# Reading a minibinder's interface with a START-like domain

An arginine on a β-strand is the landmark of this site, flanked by a phenylalanine, a second arginine and a lysine. The target is a START-like domain-containing protein from Bacteroidaceae, and its partner is an 88-residue minibinder. All structures and binding outcomes here come from computer prediction, not from measurement.

Target sequence: MESMKKKIRIEYPLNPASGSILWGAISTPSGLQRWFADNVSKINKTYTFKWGKTETRNAEILNQRTESFIRFHWIDDDPKTYFELKIHYNELTKDHLLEVTDFAIPGEEEDTRNLWNSQIEILRRICGV

Starting binder sequence: SRRITFVYEGMIIKEILGLLSPEFLEGLLPEPNVELKTLVELNEDEFFTGTFTRESQDEEREEMVELLSDFDPDAKFRVTMTIIEDDQ

The two are predicted to dock like this:
Amino acid sequence: MESMKKKIRIEYPLNPASGSILWGAISTPSGLQRWFADNVSKINKTYTFKWGKTETRNAEILNQRTESFIRFHWIDDDPKTYFELKIHYNELTKDHLLEVTDFAIPGEEEDTRNLWNSQIEILRRICGV
Amino acid sequence: SRRITFVYEGMIIKEILGLLSPEFLEGLLPEPNVELKTLVELNEDEFFTGTFTRESQDEEREEMVELLSDFDPDAKFRVTMTIIEDDQ
Repeated sequence: MESMKKKIRIEYPLNPASGSILWGAISTPSGLQRWFADNVSKINKTYTFKWGKTETRNAEILNQRTESFIRFHWIDDDPKTYFELKIHYNELTKDHLLEVTDFAIPGEEEDTRNLWNSQIEILRRICGV
Repeated sequence: SRRITFVYEGMIIKEILGLLSPEFLEGLLPEPNVELKTLVELNEDEFFTGTFTRESQDEEREEMVELLSDFDPDAKFRVTMTIIEDDQ
């Protein structure tokens, strides 16, 4: 493997919404199935994501804190990589910020950001954020 | 590869950090090809992992300290430690 992926971080300001709805959308199979993948299932700490008829990918959860963040590692990727979905909450404004951390192939950082932008737009619509 | 697993029940944060101290980890990580995988679980939905090697142990320990910093100091965790030695 010659490519060394680079960490990227993207912040998405979200309109006021229920934190529990947002948490369900980013942390559960039924939630992720609405915006991230066509089919999502879980056995223990391993998630299986499917797109179309032939694309399947497995991820394990590395870290999880209820209503805060979930970090996944694609089992087929470099062991040092992950992607993370983290909710930040401002108690005074009741606004949420979704922070996405991912690792991109060098030269594909913008493509990776564009993919996240597209998927987060779907998330905004399903959660009203 | 060879692996050995230990499970500790009812561990509070201070005890967990003791298991991850430099003094303790030195004995568990004698060679660069040895990994210590740690799973720290409060419950089914709140848990944290770390992969410690001779090279990464300081960074991994600092991350675990930060991850545990906001919990009640008397919270009880289940800690699973797996020592993995890969063939050279």

At the outset, the binder's third strand pairs with the target strand that runs from Ile61 to the landmark, Arg65. The binder's third helix reaches target Phe69 and Arg71, and its second strand meets target Lys45. Every mutation is in the binder. Each mutant is built on and compared with the template, the best design so far.

## 1. p.Phe47Ile + p.Glu63Leu

Q: With p.Phe47Ile + p.Glu63Leu, would the binder be expected to hold the target more firmly?

A: No, far less firmly. In the template, strand residue Phe47 rests against target Lys45, Ile61 and Gln64, while helix residue Glu63 forms a salt bridge with target Arg71. The mutant cannot be placed reliably on the target. Losing the ring, the charge or both could be responsible.

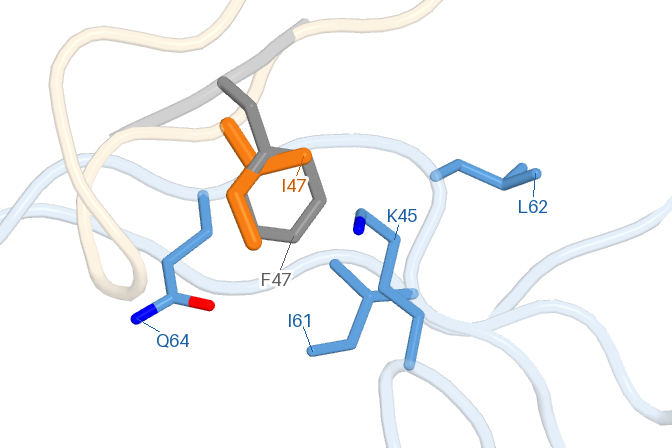
The p.Phe47Ile site near target Lys45, Ile61 and Gln64, with the old side chain gray, the new one orange and target residues blue. These views use one predicted model apiece and draw its polar contacts as dashes; the text counts only contacts that most of the models share.

## 2. p.Phe71Tyr

Q: True or false: p.Phe71Tyr is predicted to outperform the template in binding.

A: True, and it becomes the template. Phe71, in a binder loop, leans against target Arg65. Tyrosine keeps the ring and adds a hydroxyl, and it hydrogen-bonds to that arginine, which probably explains the gain. Elsewhere, the backbone of binder Leu67 gains a hydrogen bond to Arg65, and binder Glu46 trades packing for a hydrogen bond with target Thr66.

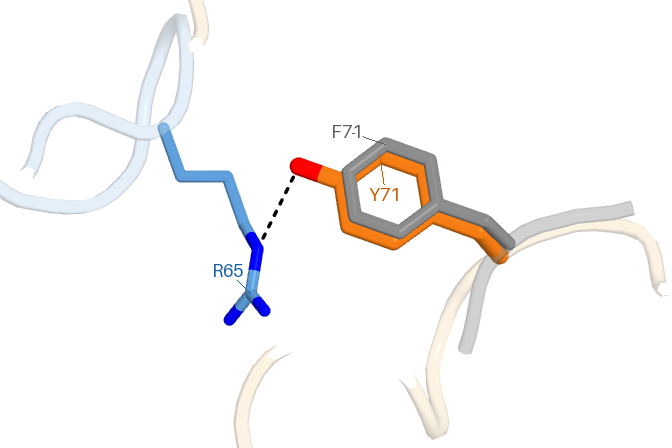
The p.Phe71Tyr site beside target Arg65.

## 3. p.Asp45Lys + p.Phe47His

Q: Where does p.Asp45Lys + p.Phe47His rank against the template in predicted binding?

A: Far below it, though the contacts do not show why. Binder Lys45, in a loop, keeps the aspartate's backbone hydrogen bond to target Gln64 and adds another to Thr66. His47 retains the phenylalanine's partners. A positive charge near a basic site, or a more polar ring, may be the cost.

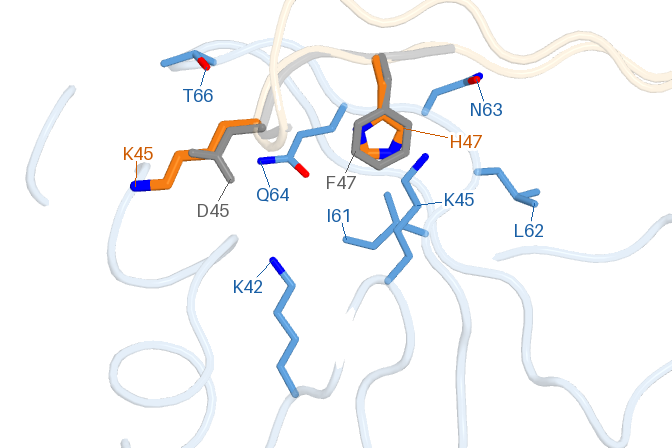
The p.Asp45Lys + p.Phe47His sites with target Lys45, Ile61, Gln64 and Thr66.

## 4. p.Glu46Leu

Q: With p.Glu46Leu, is modelled binding tightened or loosened?

A: Greatly loosened, by the look of it. Glu46, on the binder's third strand, lies against target Arg65 and hydrogen-bonds to Thr66. With leucine, no dependable binding arrangement emerges. A hydrocarbon side chain cannot accept a hydrogen bond, so this position seems to need a polar group.

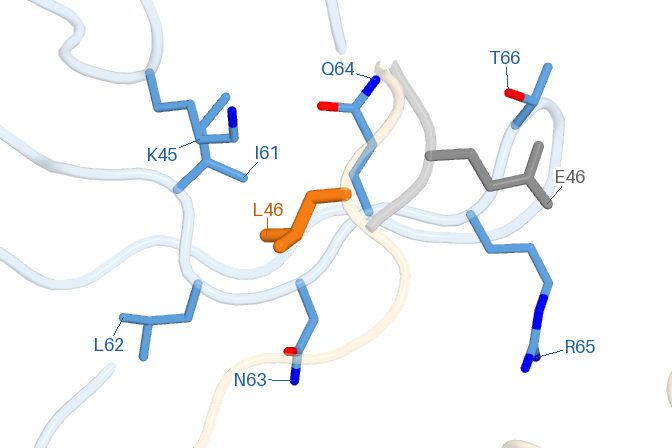
The p.Glu46Leu mutant laid onto the template's pose, near target Arg65 and Thr66.

## 5. p.Glu41Phe

Q: Indicate whether p.Glu41Phe raises, lowers or preserves predicted binding.

A: It lowers it sharply. Glu41, on the binder's second strand, forms a salt bridge with target Lys45, whereas phenylalanine finds no lasting partner. At target Thr66, binder Asp45 gains a backbone hydrogen bond, but Glu46 slips from hydrogen bonding to packing. A bulky ring appears unsuitable here, although the salt bridge's share of the loss is unclear.

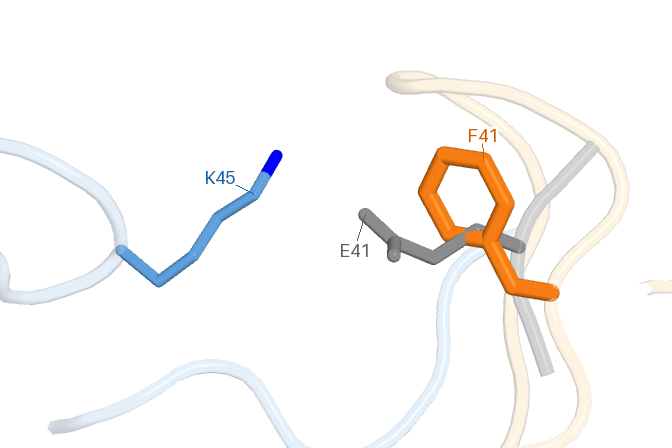
The p.Glu41Phe site and target Lys45.

## 6. p.Phe47Asp + p.Leu67Tyr

Q: Would p.Phe47Asp + p.Leu67Tyr give a firmer predicted hold on the target?

A: No, a much weaker one, with no trustworthy model of the complex. Aspartate replaces the ring that covers target Ile61 with a small charged group. Tyrosine adds bulk where helix residue Leu67 meets target Phe69. Either mutation could disrupt the fit.

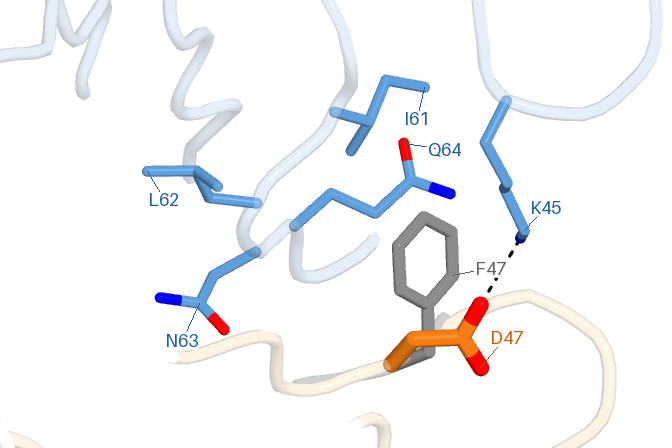
The p.Phe47Asp site among target Lys45, Ile61 and Gln64.

## 7. p.Leu67Gly

Q: True or false: p.Leu67Gly is expected to bind better than the template.

A: False, it is expected to do far worse. Leu67 touches target Phe69 and hydrogen-bonds through its backbone to Arg65, and glycine sustains neither contact. Binder Phe48 and Tyr71 also lose their interactions with Arg65. Leucine probably supports this whole cluster, and glycine may additionally destabilize the helix.

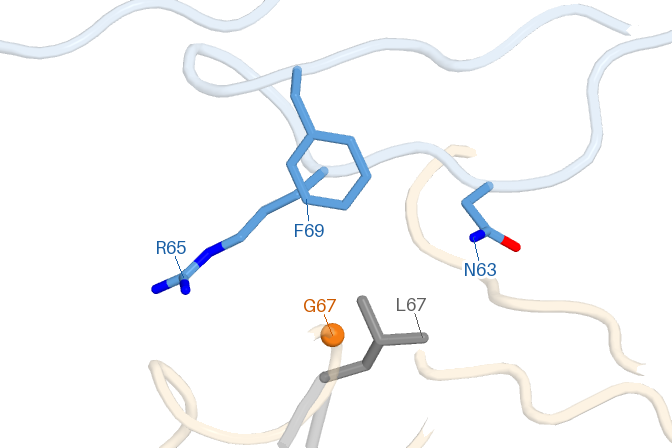
The p.Leu67Gly site with target Asn63, Arg65 and Phe69.

## 8. p.Phe47Glu + p.Phe48Leu

Q: How does p.Phe47Glu + p.Phe48Leu rank in predicted binding?

A: Far below the template. These neighboring strand rings serve different patches: Phe47 faces target Lys45, Ile61 and Gln64, while Phe48 faces Asn63, Arg65 and Phe69. With both replaced, the binder's position is uncertain. Lost aromatic surface is a plausible cause, but the two effects cannot be separated.

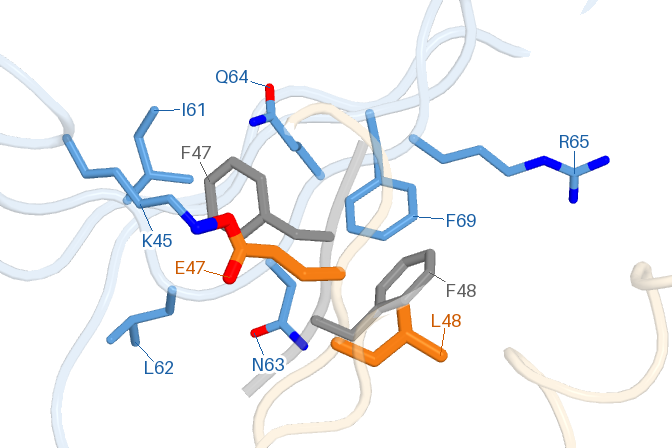
The p.Phe47Glu + p.Phe48Leu sites with target Lys45, Ile61, Arg65 and Phe69.

## 9. p.Glu63Trp + p.Tyr71Trp

Q: Does p.Glu63Trp + p.Tyr71Trp tighten or loosen computed binding?

A: It appears to loosen it greatly, leaving no convincing complex. The mutations remove the carboxylate that pairs with target Arg71 and the tyrosine that hydrogen-bonds to target Arg65. Tryptophan is bulkier than either and lacks an oxygen to accept an arginine's hydrogen bond, so both sites may suffer.

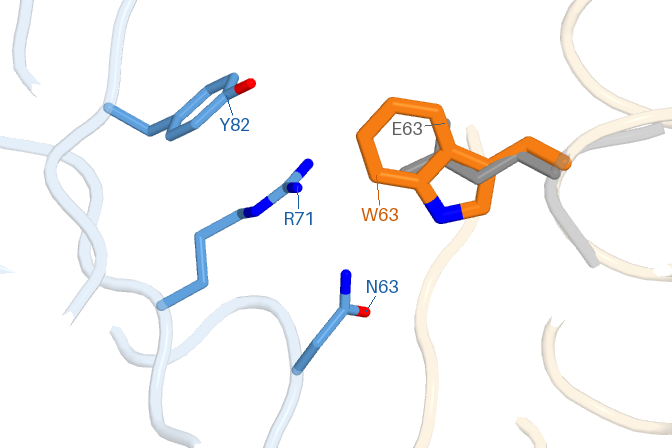
The p.Glu63Trp site laid onto the template's pose, near target Asn63, Arg71 and Tyr82.

## 10. p.Leu39Phe + p.Glu63Gln

Q: Is predicted binding raised, lowered or preserved by p.Leu39Phe + p.Glu63Gln?

A: Lowered substantially. On the binder's second strand, Phe39 presses against target Lys45, which leucine only grazes, and binder Asp45 gains a backbone hydrogen bond to target Thr66. However, neutral Gln63 merely brushes target Arg71, and binder Glu41 loses its salt bridge. The added contacts apparently fail to compensate, though neither mutation is tested alone.

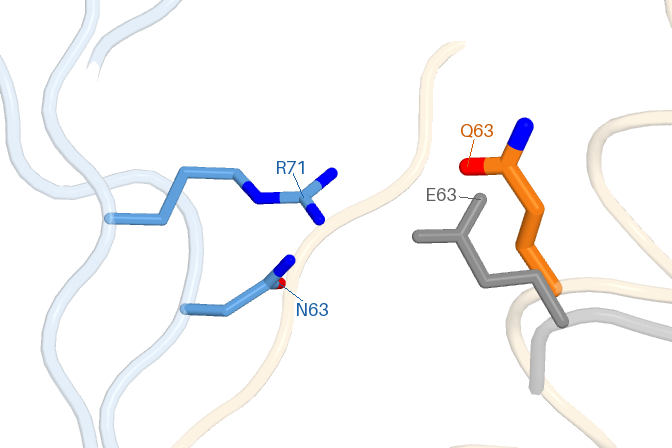
The p.Glu63Gln site with target Asn63 and Arg71.

## 11. p.Phe48Leu + p.Leu67Ile

Q: Would a binder carrying p.Phe48Leu + p.Leu67Ile be expected to grip more firmly?

A: No, much less firmly, and its placement is unreliable. Both original residues contact target Arg65 and Phe69. The replacements remain hydrophobic, but leucine lacks a flat ring and isoleucine branches closer to the helix backbone. This patch may therefore depend on shape as well as hydrophobicity.

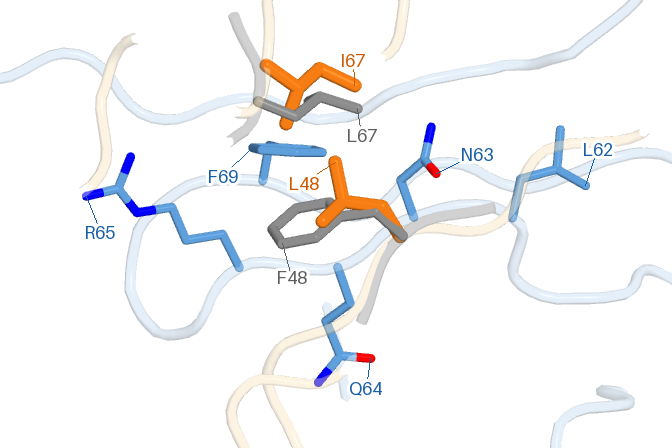
The p.Phe48Leu + p.Leu67Ile sites around target Arg65 and Phe69.

## 12. p.Phe48Ile + p.Asp70Leu

Q: True or false: p.Phe48Ile + p.Asp70Leu would beat the template in modelled binding.

A: False, it would fall far short. Target Arg65 normally has the Phe48 ring alongside it and a salt bridge from binder loop residue Asp70. The mutant offers neither ring nor charge, and no credible pose results. Either loss might be enough.

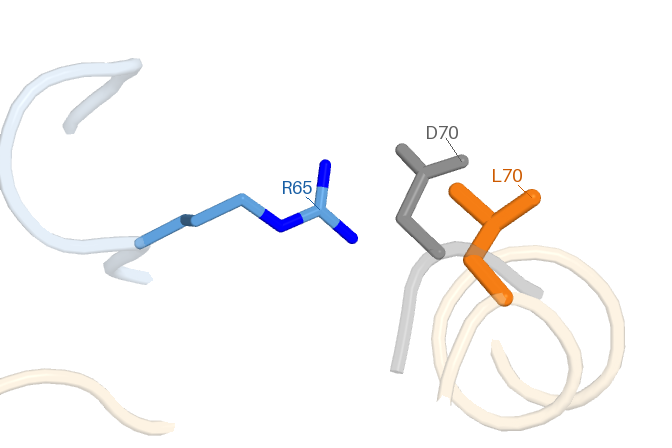
The p.Asp70Leu site laid onto the template's pose, beside target Arg65.

## 13. p.Phe48Gln + p.Glu66Ala

Q: Where should p.Phe48Gln + p.Glu66Ala be placed relative to the template in predicted binding?

A: Far beneath it. Gln48 hydrogen-bonds to target Asn63, which binder Phe47 now also touches, but gives up Arg65 and Phe69. Binder Tyr71 loses its hydrogen bond to Arg65 too. Helix position 66 makes no persistent target contact before or after, so the missing ring is the likelier cause, although an indirect effect of alanine remains possible.

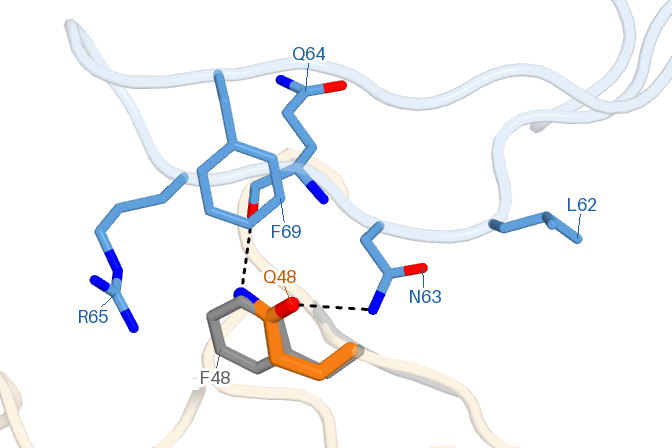
The p.Phe48Gln site with target Asn63, Arg65 and Phe69.

## 14. p.Asp45Asn + p.Leu67Phe

Q: With p.Asp45Asn + p.Leu67Phe, is binding predicted to tighten or loosen?

A: To loosen, and by a lot. Both new residues keep their predecessors' contacts, and binder Phe47 and Asp70 gain some packing. Yet binder Phe48 loses touch with target Arg65 and Phe69, and the Glu41 salt bridge disappears. The larger Phe67 may crowd Phe48, but the lost charge at binder position 45 could also matter.

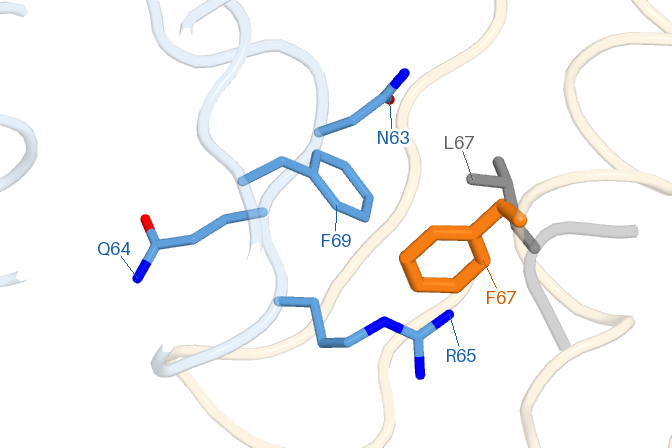
The p.Leu67Phe site near target Arg65 and Phe69.

## 15. p.Glu41Trp

Q: State whether p.Glu41Trp raises, lowers or preserves computed binding.

A: It lowers it steeply. Tryptophan gives up the salt bridge to target Lys45 and makes no stable contact in return, while binder Glu46 gains packing against target Thr66. As with phenylalanine, a large ring here seems to find nothing to settle against.

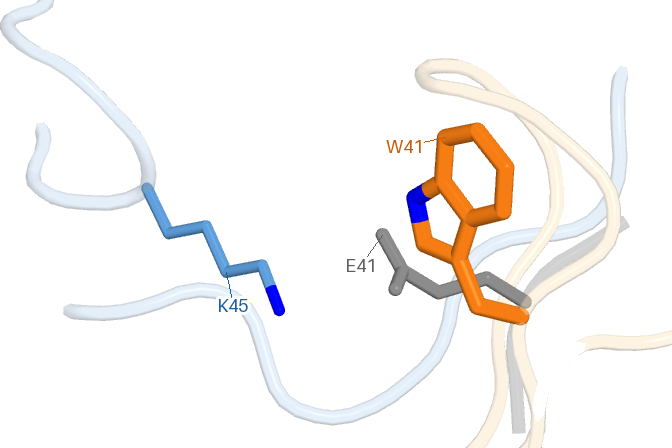
The p.Glu41Trp site and target Lys45.

## 16. p.Phe47Ser

Q: With p.Phe47Ser, would the predicted hold on the target be firmer?

A: No, far weaker. Serine keeps the backbone pairing with target Gln64 and adds another hydrogen bond to it, but no longer covers Lys45 or Ile61. A backbone bond to Gln64 shifts from binder Asp45 to Glu44, and Glu46 loses its bond to target Thr66. This lone mutation suggests that a hydrogen bond cannot replace the ring's broad surface.

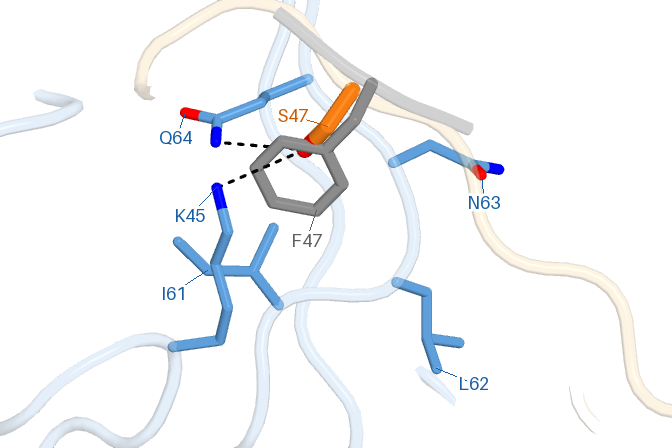
The p.Phe47Ser site among target Lys45, Ile61 and Gln64.

## 17. p.Glu46Asp + p.Phe48Tyr

Q: True or false: p.Glu46Asp + p.Phe48Tyr is predicted to outperform the template.

A: True, and both mutations enter the template. The shorter Asp46 leaves target Arg65 but hydrogen-bonds to both the side chain and backbone of Thr66. Tyr48 preserves the ring's contacts with target Asn63, Arg65 and Phe69 and adds a hydrogen bond to Arg65. Either mutation or both may drive the gain. Binder Glu41 loses its salt bridge, so that bridge appears dispensable here.

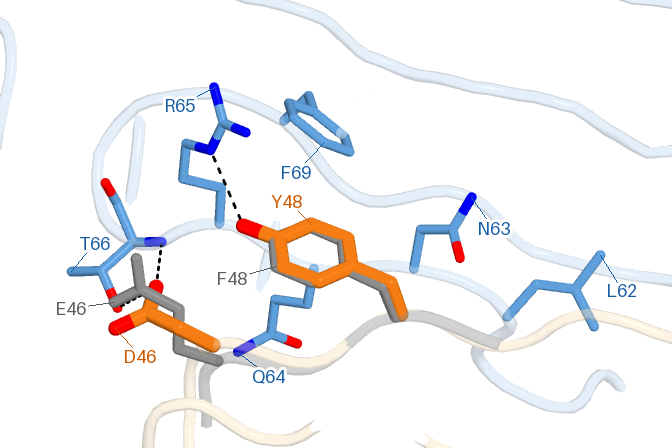
The p.Glu46Asp + p.Phe48Tyr sites with target Asn63, Arg65, Thr66 and Phe69.

## 18. p.Thr49Phe

Q: How does p.Thr49Phe rank against the template in expected binding?

A: Far below it. Thr49, on the binder's third strand, nestles against target Leu62, hydrogen-bonds to its backbone through both backbone and side chain, and makes a backbone bond to Asn63. The mutant has no reliable docked arrangement. Phenylalanine lacks the hydroxyl, and its bulk may push the paired strands apart.

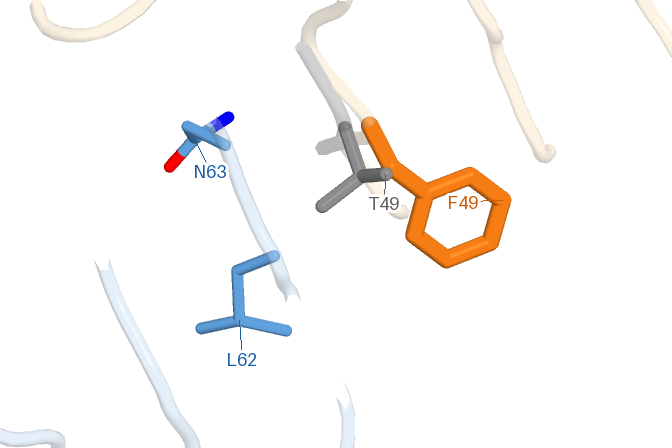
The p.Thr49Phe site beside target Leu62 and Asn63.

## 19. p.Tyr48Asp

Q: Does p.Tyr48Asp tighten or loosen modelled binding?

A: It loosens it drastically, by the look of it, and the pose becomes uncertain. Aspartate could in principle pair with target Arg65, but it cannot span Asn63, Arg65 and Phe69 as tyrosine does. Charge seems a poor substitute for a ring here.

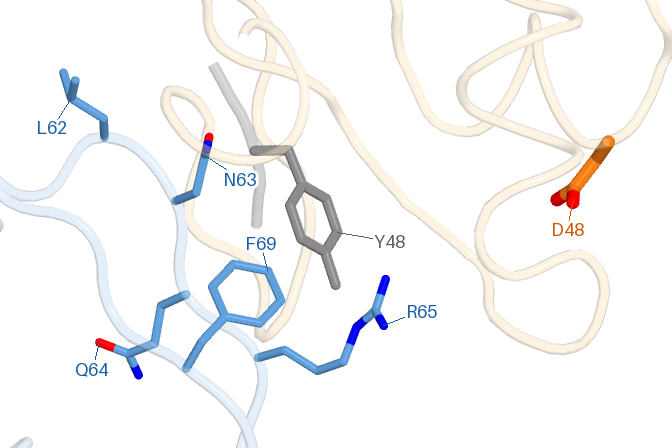
The p.Tyr48Asp mutant laid onto the template's pose, near target Asn63, Arg65 and Phe69.

## What this target wants from a binder

The best design overall is mutant 17, carrying p.Glu46Asp + p.Phe48Tyr + p.Phe71Tyr. It is predicted to bind better than the starting design, and its interface is modelled with confidence.

Final binder sequence: SRRITFVYEGMIIKEILGLLSPEFLEGLLPEPNVELKTLVELNEDDFYTGTFTRESQDEEREEMVELLSDYDPDAKFRVTMTIIEDDQ

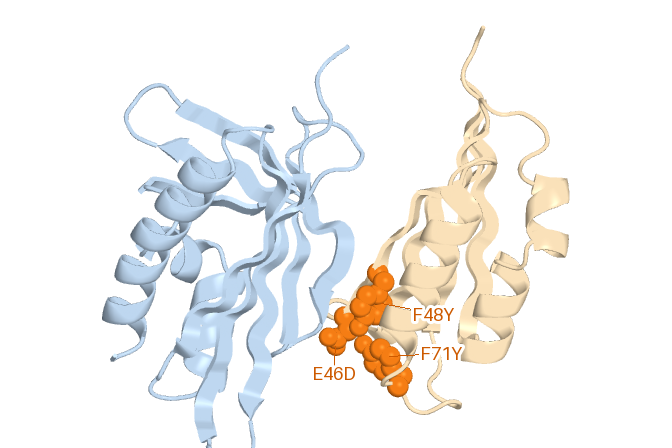
The whole final complex, with the target pale blue, the binder pale orange and side chains that differ from the start as orange spheres.

The predictions favor a binder strand paired with target Leu62 to Gln64. Along it, they favor a carboxylate at binder position 46 for target Thr66, phenylalanine at 47 over target Lys45 and Ile61, an aromatic ring at 48, and a small, hydroxyl-bearing threonine at 49.

Around target Arg65, the favored arrangement combines rings with hydrogen-bond acceptors: binder Tyr48 and Tyr71, joined by the charged Asp70. Binder Leu67 supplies a medium-sized hydrophobic contact with target Phe69, and Glu63 pairs with target Arg71. The case for Glu63 and Asp70 is less certain because neither is mutated alone.

The predictions argue against losing the ring at binder position 47 or 48, placing large rings at 41 or 49, putting leucine at 46, or stripping the side chain from 67. Added hydrogen bonds accompany better predicted binding only where the existing aromatic packing is preserved.